# Editing a minibinder against a START-like domain protein

The target is a START-like domain-containing protein from Bacteroidota.

Target sequence: MKEAFRLEYSLKGSVPVLWKLISTPNGLSEWFADNVQAEDSIYTFQWGRTSEQAEVVSMVQGESIRYRWLDEPEDTYFEFNIQYSELTGNVSLWVTDYAEPEDQEDAVNLWNYEIEKLMRRSGM

Starting binder sequence: RLVDAIVRVPRAARREVEERLEALRAFAERVGEGSHEIELEVAASGTGLDARIYVRSRHRLLRRLANMVRDQLRSL

Every structure and every effect on binding described here comes from computation, not from an experiment.

1. F27R edits the binder's first helix, where F27 rests against target D103 and D106. With arginine installed, the variant is predicted to bind about as well as the starting design, which remains the incumbent. R27 forms salt bridges with these aspartates, and binder R1 and L65 pick up contacts too. The new charge pairing may simply make up for the lost aromatic packing.

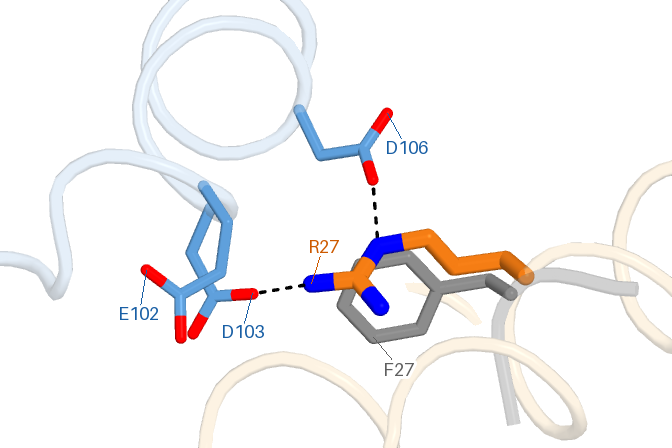
F27R near target E102, D103 and D106, with the old side chain in gray, the new one in orange and target residues in blue. Each close-up shows one of several predicted models, with close polar atoms joined by dashes; some don't hold up in repeat predictions, and the text doesn't count them.

2. L61F edits the binder's second helix, where L61 sits against target D103 and A107. Given this edit, the variant is expected to fall far short of the incumbent in binding. F61 reaches target A99, A107 and L110, the binder shifts, and its R1 loses a salt bridge to target D71. The ring probably cannot fit without displacing the binder.

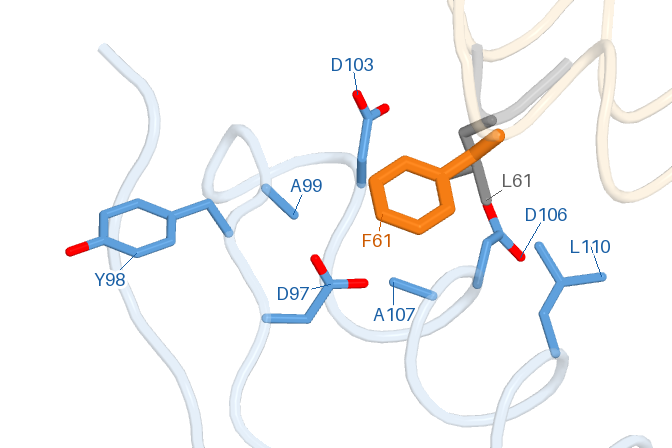
L61F among target residues including A99, D103, A107 and L110.

3. R60Y, L61E and R64Y come together in the second helix. Binder R60 pairs with target E52, D71 and E72 and leans on W69, while L61 touches target D103 and A107. Binder R64 lies along target F32, W47 and L110 and pairs with E114. With these edits, predicted affinity drops sharply, and no reliable bound arrangement emerges. Removing positive charge and adding negative charge plausibly suits this acidic surface poorly, but no single edit can be blamed.

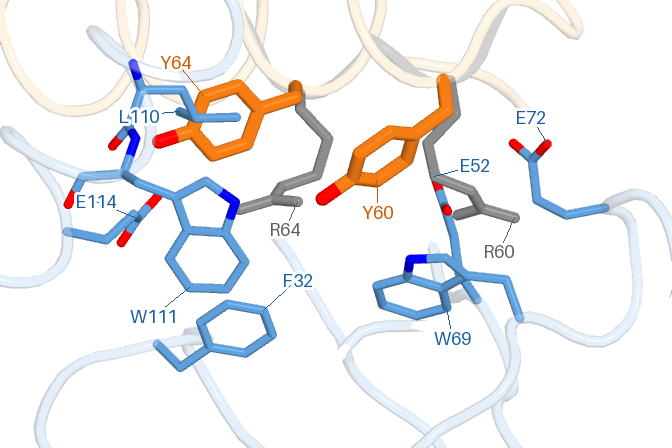
R60Y and R64Y laid onto the earlier design's pose, near target residues including E52, W69, L110 and E114.

4. R64V alone replaces the arginine that spans target F32, W47, L110 and E114. Compared with the incumbent, this variant shows a large loss of predicted affinity, and it cannot be placed on the target with confidence. Arginine offers a long hydrocarbon stem for packing and a charged tip for pairing, and short, neutral valine probably substitutes for neither.

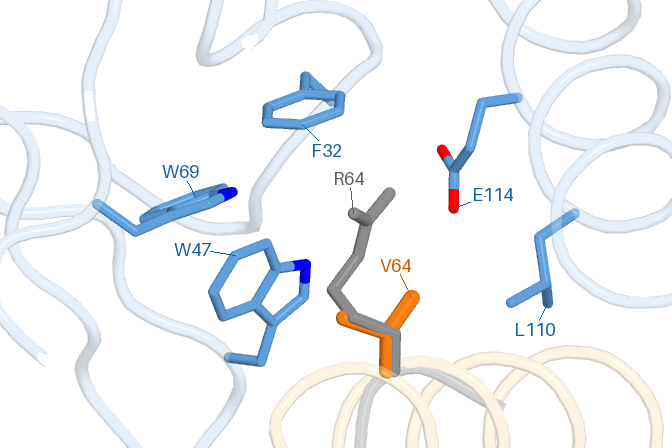
R64V with target F32, W47, W69, L110 and E114.

5. D71S edits the binder's own D71, a second-helix residue that pairs with target K117 but also lies near the negative charge of target D34. With serine introduced, computed affinity holds about steady, and the incumbent stays. S71 hydrogen-bonds to target Y113. That bond and the relief from repulsion may offset the lost salt bridge.

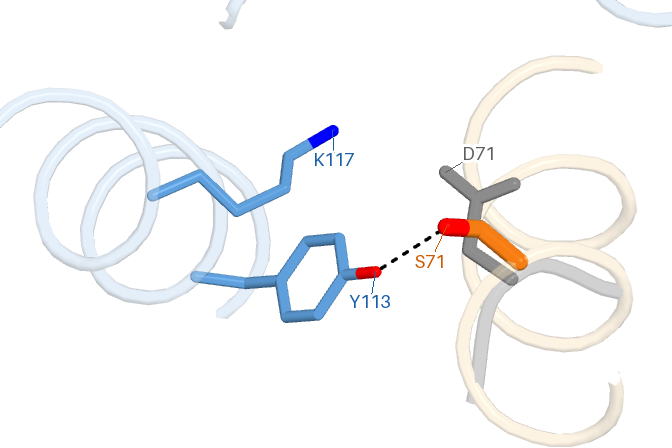
Binder edit D71S with target Y113 and K117.

6. R56D reverses a charge on the binder's third strand, at a residue with no lasting target contact. With it installed, the variant is predicted to be an equivalent binder and is not kept. D56 also stays clear of the target, which probably explains the tolerance. Binder R1 gains a hydrogen bond to the backbone of target S51, without evident benefit.

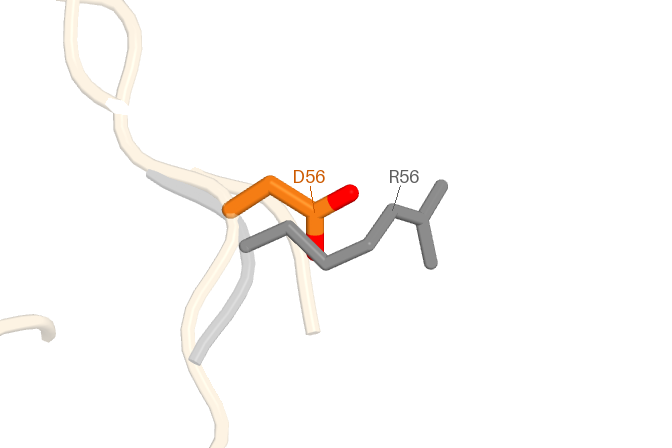
R56D, with no target residue close enough to be drawn.

7. R70K changes the second-helix arginine that forms a salt bridge with target D34. Given lysine, the variant is expected to roughly equal the incumbent, which stays. K70 only grazes target D34 and G48, and binder D71 loses its pairing with target K117. Gains elsewhere may compensate, as binder R30 engages target E102 and D103, and binder L65 meets target D106.

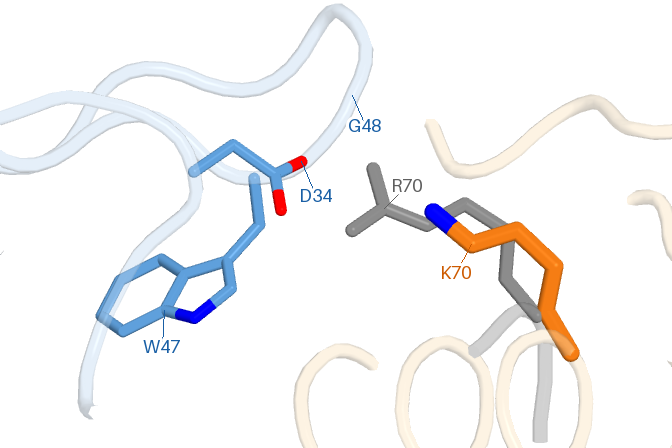
R70K with target D34, W47 and G48.

8. R64N puts a small amide in place of the arginine that contacts target F32, W47, L110 and E114. With this edit, affinity is predicted to decrease. N64 retains only the contact with target L110. It seems too short to cover the aromatic residues, and it has no charge to offer target E114.

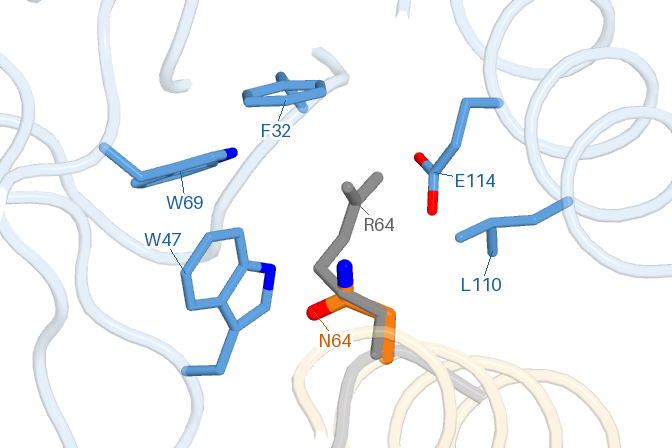
R64N with target F32, W47, W69, L110 and E114.

9. R60H replaces the arginine that lies on target W69 and pairs with E52, D71 and E72. Compared with the incumbent, the binder carrying histidine shows a gain in predicted affinity, and it becomes the new incumbent. H60 nestles against target E52, W69 and E72 and hydrogen-bonds to target W69 and D71. Elsewhere, binder D71 engages target Y113 and binder R74 pairs with target D34, while binder R1 loses its salt bridge. A compact polar ring may fit this patch better than a long charged chain.

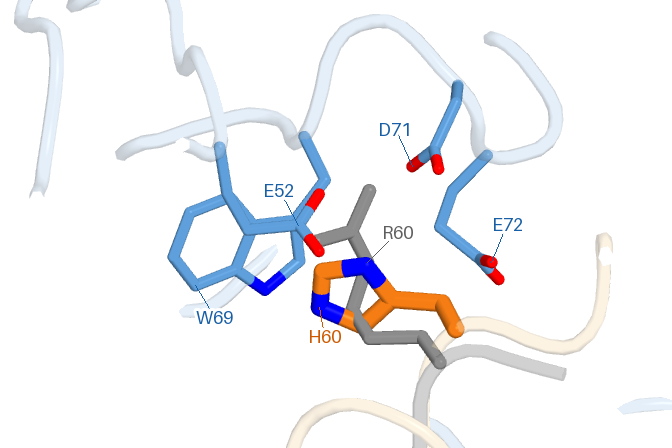
R60H with target E52, W69, D71 and E72.

10. E19Q neutralizes a first-helix glutamate that makes no consistent contact with the target. With it introduced, modelled affinity is essentially unchanged, and the edit is dropped. Q19 likewise lies outside the interface, so its charge probably matters little. A salt bridge appears between binder D4 and target R49 but brings no clear advantage.

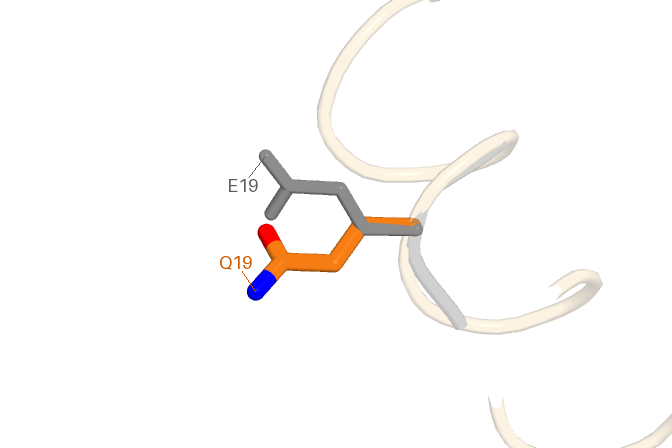
E19Q, with no target residue near enough to show.

11. R1H, V17T and V42R edit the binder's N-terminus, first helix and second strand, at positions that have no persistent target contact in the incumbent. With all three installed, the variant is predicted to be a superior binder and takes over as incumbent. H1 brushes target D71, while T17 and R42 stay out of contact. Binder H59 gains a hydrogen bond to target D103, although binder D71 stops packing against target Y113 and binder R74 releases target D34. The new bond may help, but the contacts do not clearly explain the gain, and no edit can be credited alone.

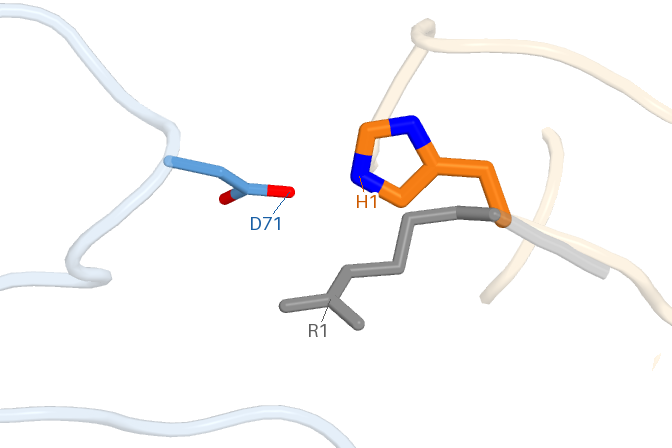
R1H beside target D71.

12. H59F changes the binder loop residue that hydrogen-bonds to target D103. Given phenylalanine, the variant is expected to bind far more weakly than the incumbent. F59 makes only glancing contact with that aspartate. Its ring has no hydrogen-bond donor, so the result suggests that histidine's polarity matters here.

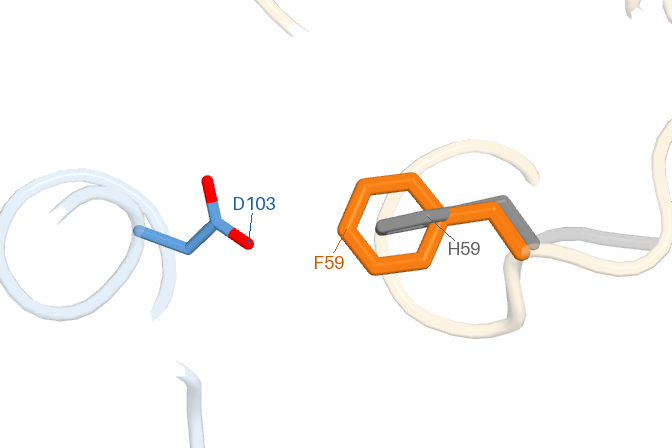
H59F beside target D103.

13. L61Y substitutes tyrosine for the leucine lying against target D103 and A107. With this edit, affinity is expected to decrease steeply. Y61 contacts target A99, A107 and L110 and hydrogen-bonds to D97, but binder R30 loses its links to target E102 and D103. As with phenylalanine, accommodating a ring appears to disturb other parts of the interface, despite the added local contacts.

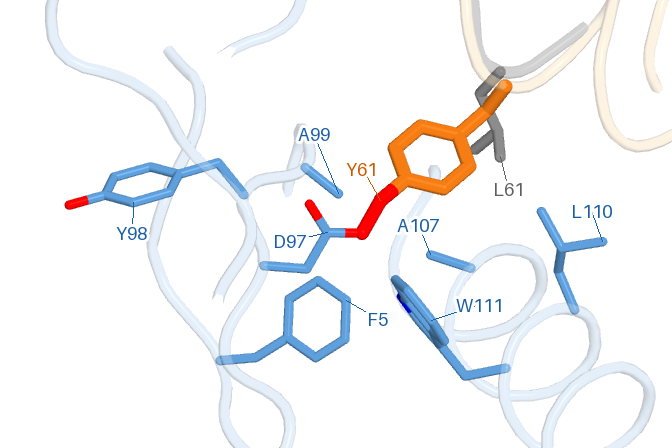
L61Y among target residues including D97, A99, A107 and L110.

14. H1M, H60R and R70I arrive together. In the incumbent, H1 skims target D71, H60 fits against target E52, W69 and E72, and R70 pairs with target D34. By comparison, the variant shows no real change in predicted affinity and is not adopted. R60 restores its salt bridges, M1 and I70 make no lasting contact, and binder R63 loses target D71. Binder D71 also no longer lies close to target D34. Less repulsion there could mask a cost of losing H60, but the effects cannot be separated.

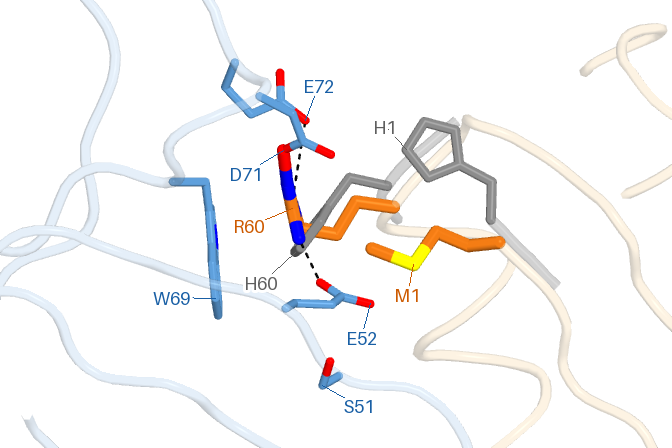
H60R and H1M with target S51, E52, W69, D71 and E72.

15. L61M places a flexible, unbranched chain where leucine meets target D103 and A107. With methionine introduced, computed affinity falls a long way. M61 touches only target A107, and binder H59 loses its hydrogen bond to target D103. Taken with the aromatic variants, this suggests that the site needs leucine's particular shape as well as its hydrophobicity.

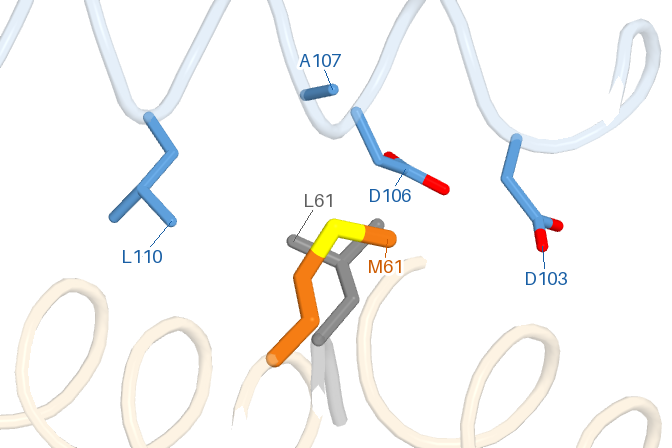
L61M with target D103, D106, A107 and L110.

16. D71E lengthens the binder's aspartate, which in this incumbent sits near the like charge of target D34 without a steady favorable partner. With glutamate installed, the variant is predicted to be a stronger binder and becomes the incumbent. E71 is still close to target D34, but it pairs with target K117 and both rests on and hydrogen-bonds to target Y113. The extra methylene probably brings these partners within comfortable reach.

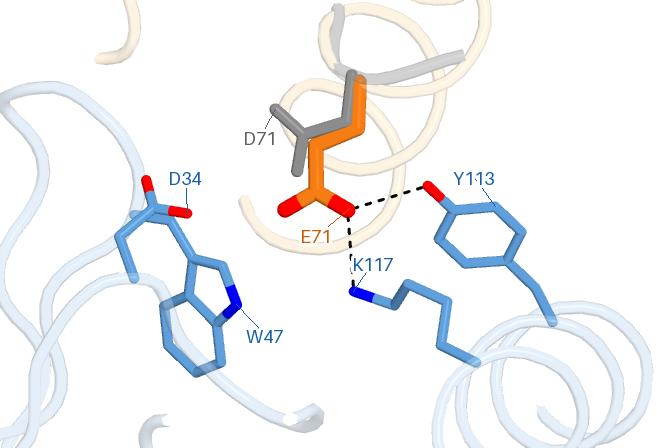
Binder edit D71E with target D34, W47, Y113 and K117.

17. R64I replaces the arginine that now lies across target W47 and L110 and pairs with E114. Given isoleucine, the variant is expected to trail the incumbent by a wide margin in binding. The prediction settles on no dependable complex. As with valine, a branched hydrophobic side chain seems unable to stand in for arginine's reach and charge.

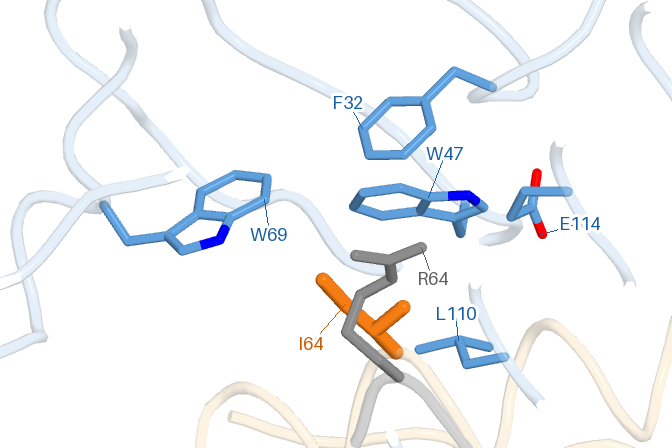
R64I with target F32, W47, W69, L110 and E114.

18. R64E reverses the charge of the same arginine, the partner of target W47, L110 and E114. Compared with the incumbent, the binder carrying glutamate shows a large loss of modelled affinity. E64 keeps only target L110, and binder N67 loses a hydrogen bond to target T50, although binder E71 adds packing against target K117. An acid probably fares poorly because it cannot pair with target E114 and may repel it.

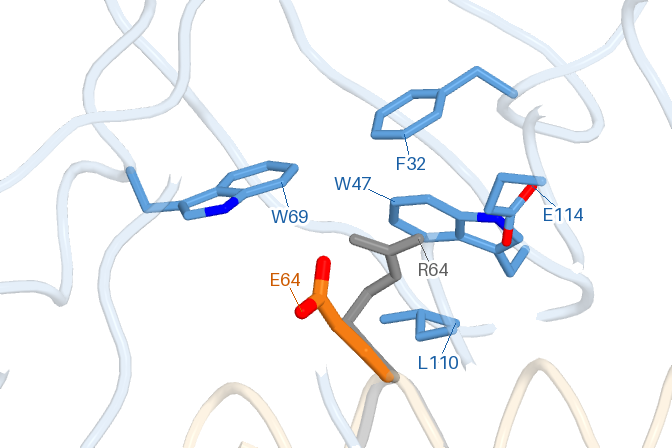
R64E with target F32, W47, W69, L110 and E114.

The best design overall is variant 16, which carries R1H, V17T, V42R, R60H and D71E. It is predicted to bind far better than the starting design, and its interface is modelled with confidence.

Final binder sequence: HLVDAIVRVPRAARRETEERLEALRAFAERVGEGSHEIELERAASGTGLDARIYVRSRHHLLRRLANMVREQLRSL

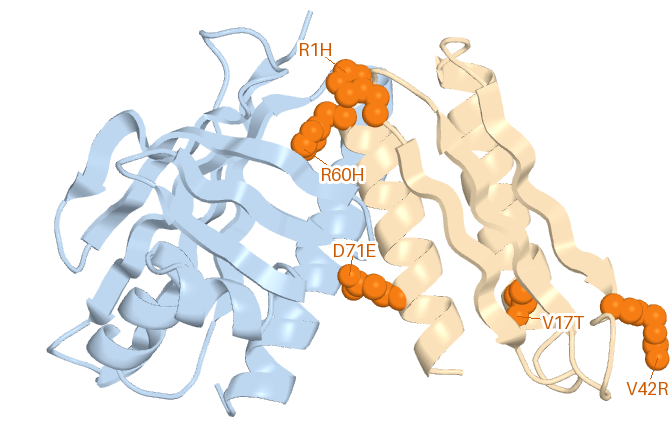
The final complex, with the target in pale blue, the binder in pale orange and side chains that differ from the start as orange spheres.

The predictions favor a binder whose second helix meets this target's acidic and hydrophobic patches with closely matched side chains. Binder positions 61 and 64 look especially demanding. Position 61 favors leucine against target D103 and A107, and aromatic rings and methionine are best avoided. Position 64 favors arginine, which covers target W47 and L110 while pairing with E114. Shorter hydrophobic, polar and acidic replacements all lower predicted affinity.

Nearby, the predictions favor histidine over phenylalanine at binder position 59, where it can hydrogen-bond to target D103, although that bond is not a steady feature of the final model. Histidine also suits position 60 beside target W69, though arginine remains workable. At binder position 71, glutamate is favored, apparently for its reach to target Y113 and K117.

Binder positions 27 and 70 tolerate the alternatives tried, and charge edits outside the interface at 19 and 56 make little predicted difference. Binder R30 and R63 add salt bridges to target acids, while binder N67, M68 and Q72 lie against the surface formed by target W47, L110 and Y113, but their preferences are untested. Above all, the predictions favor keeping L61 and R64 in place and adjusting the shape and reach of the polar side chains around them.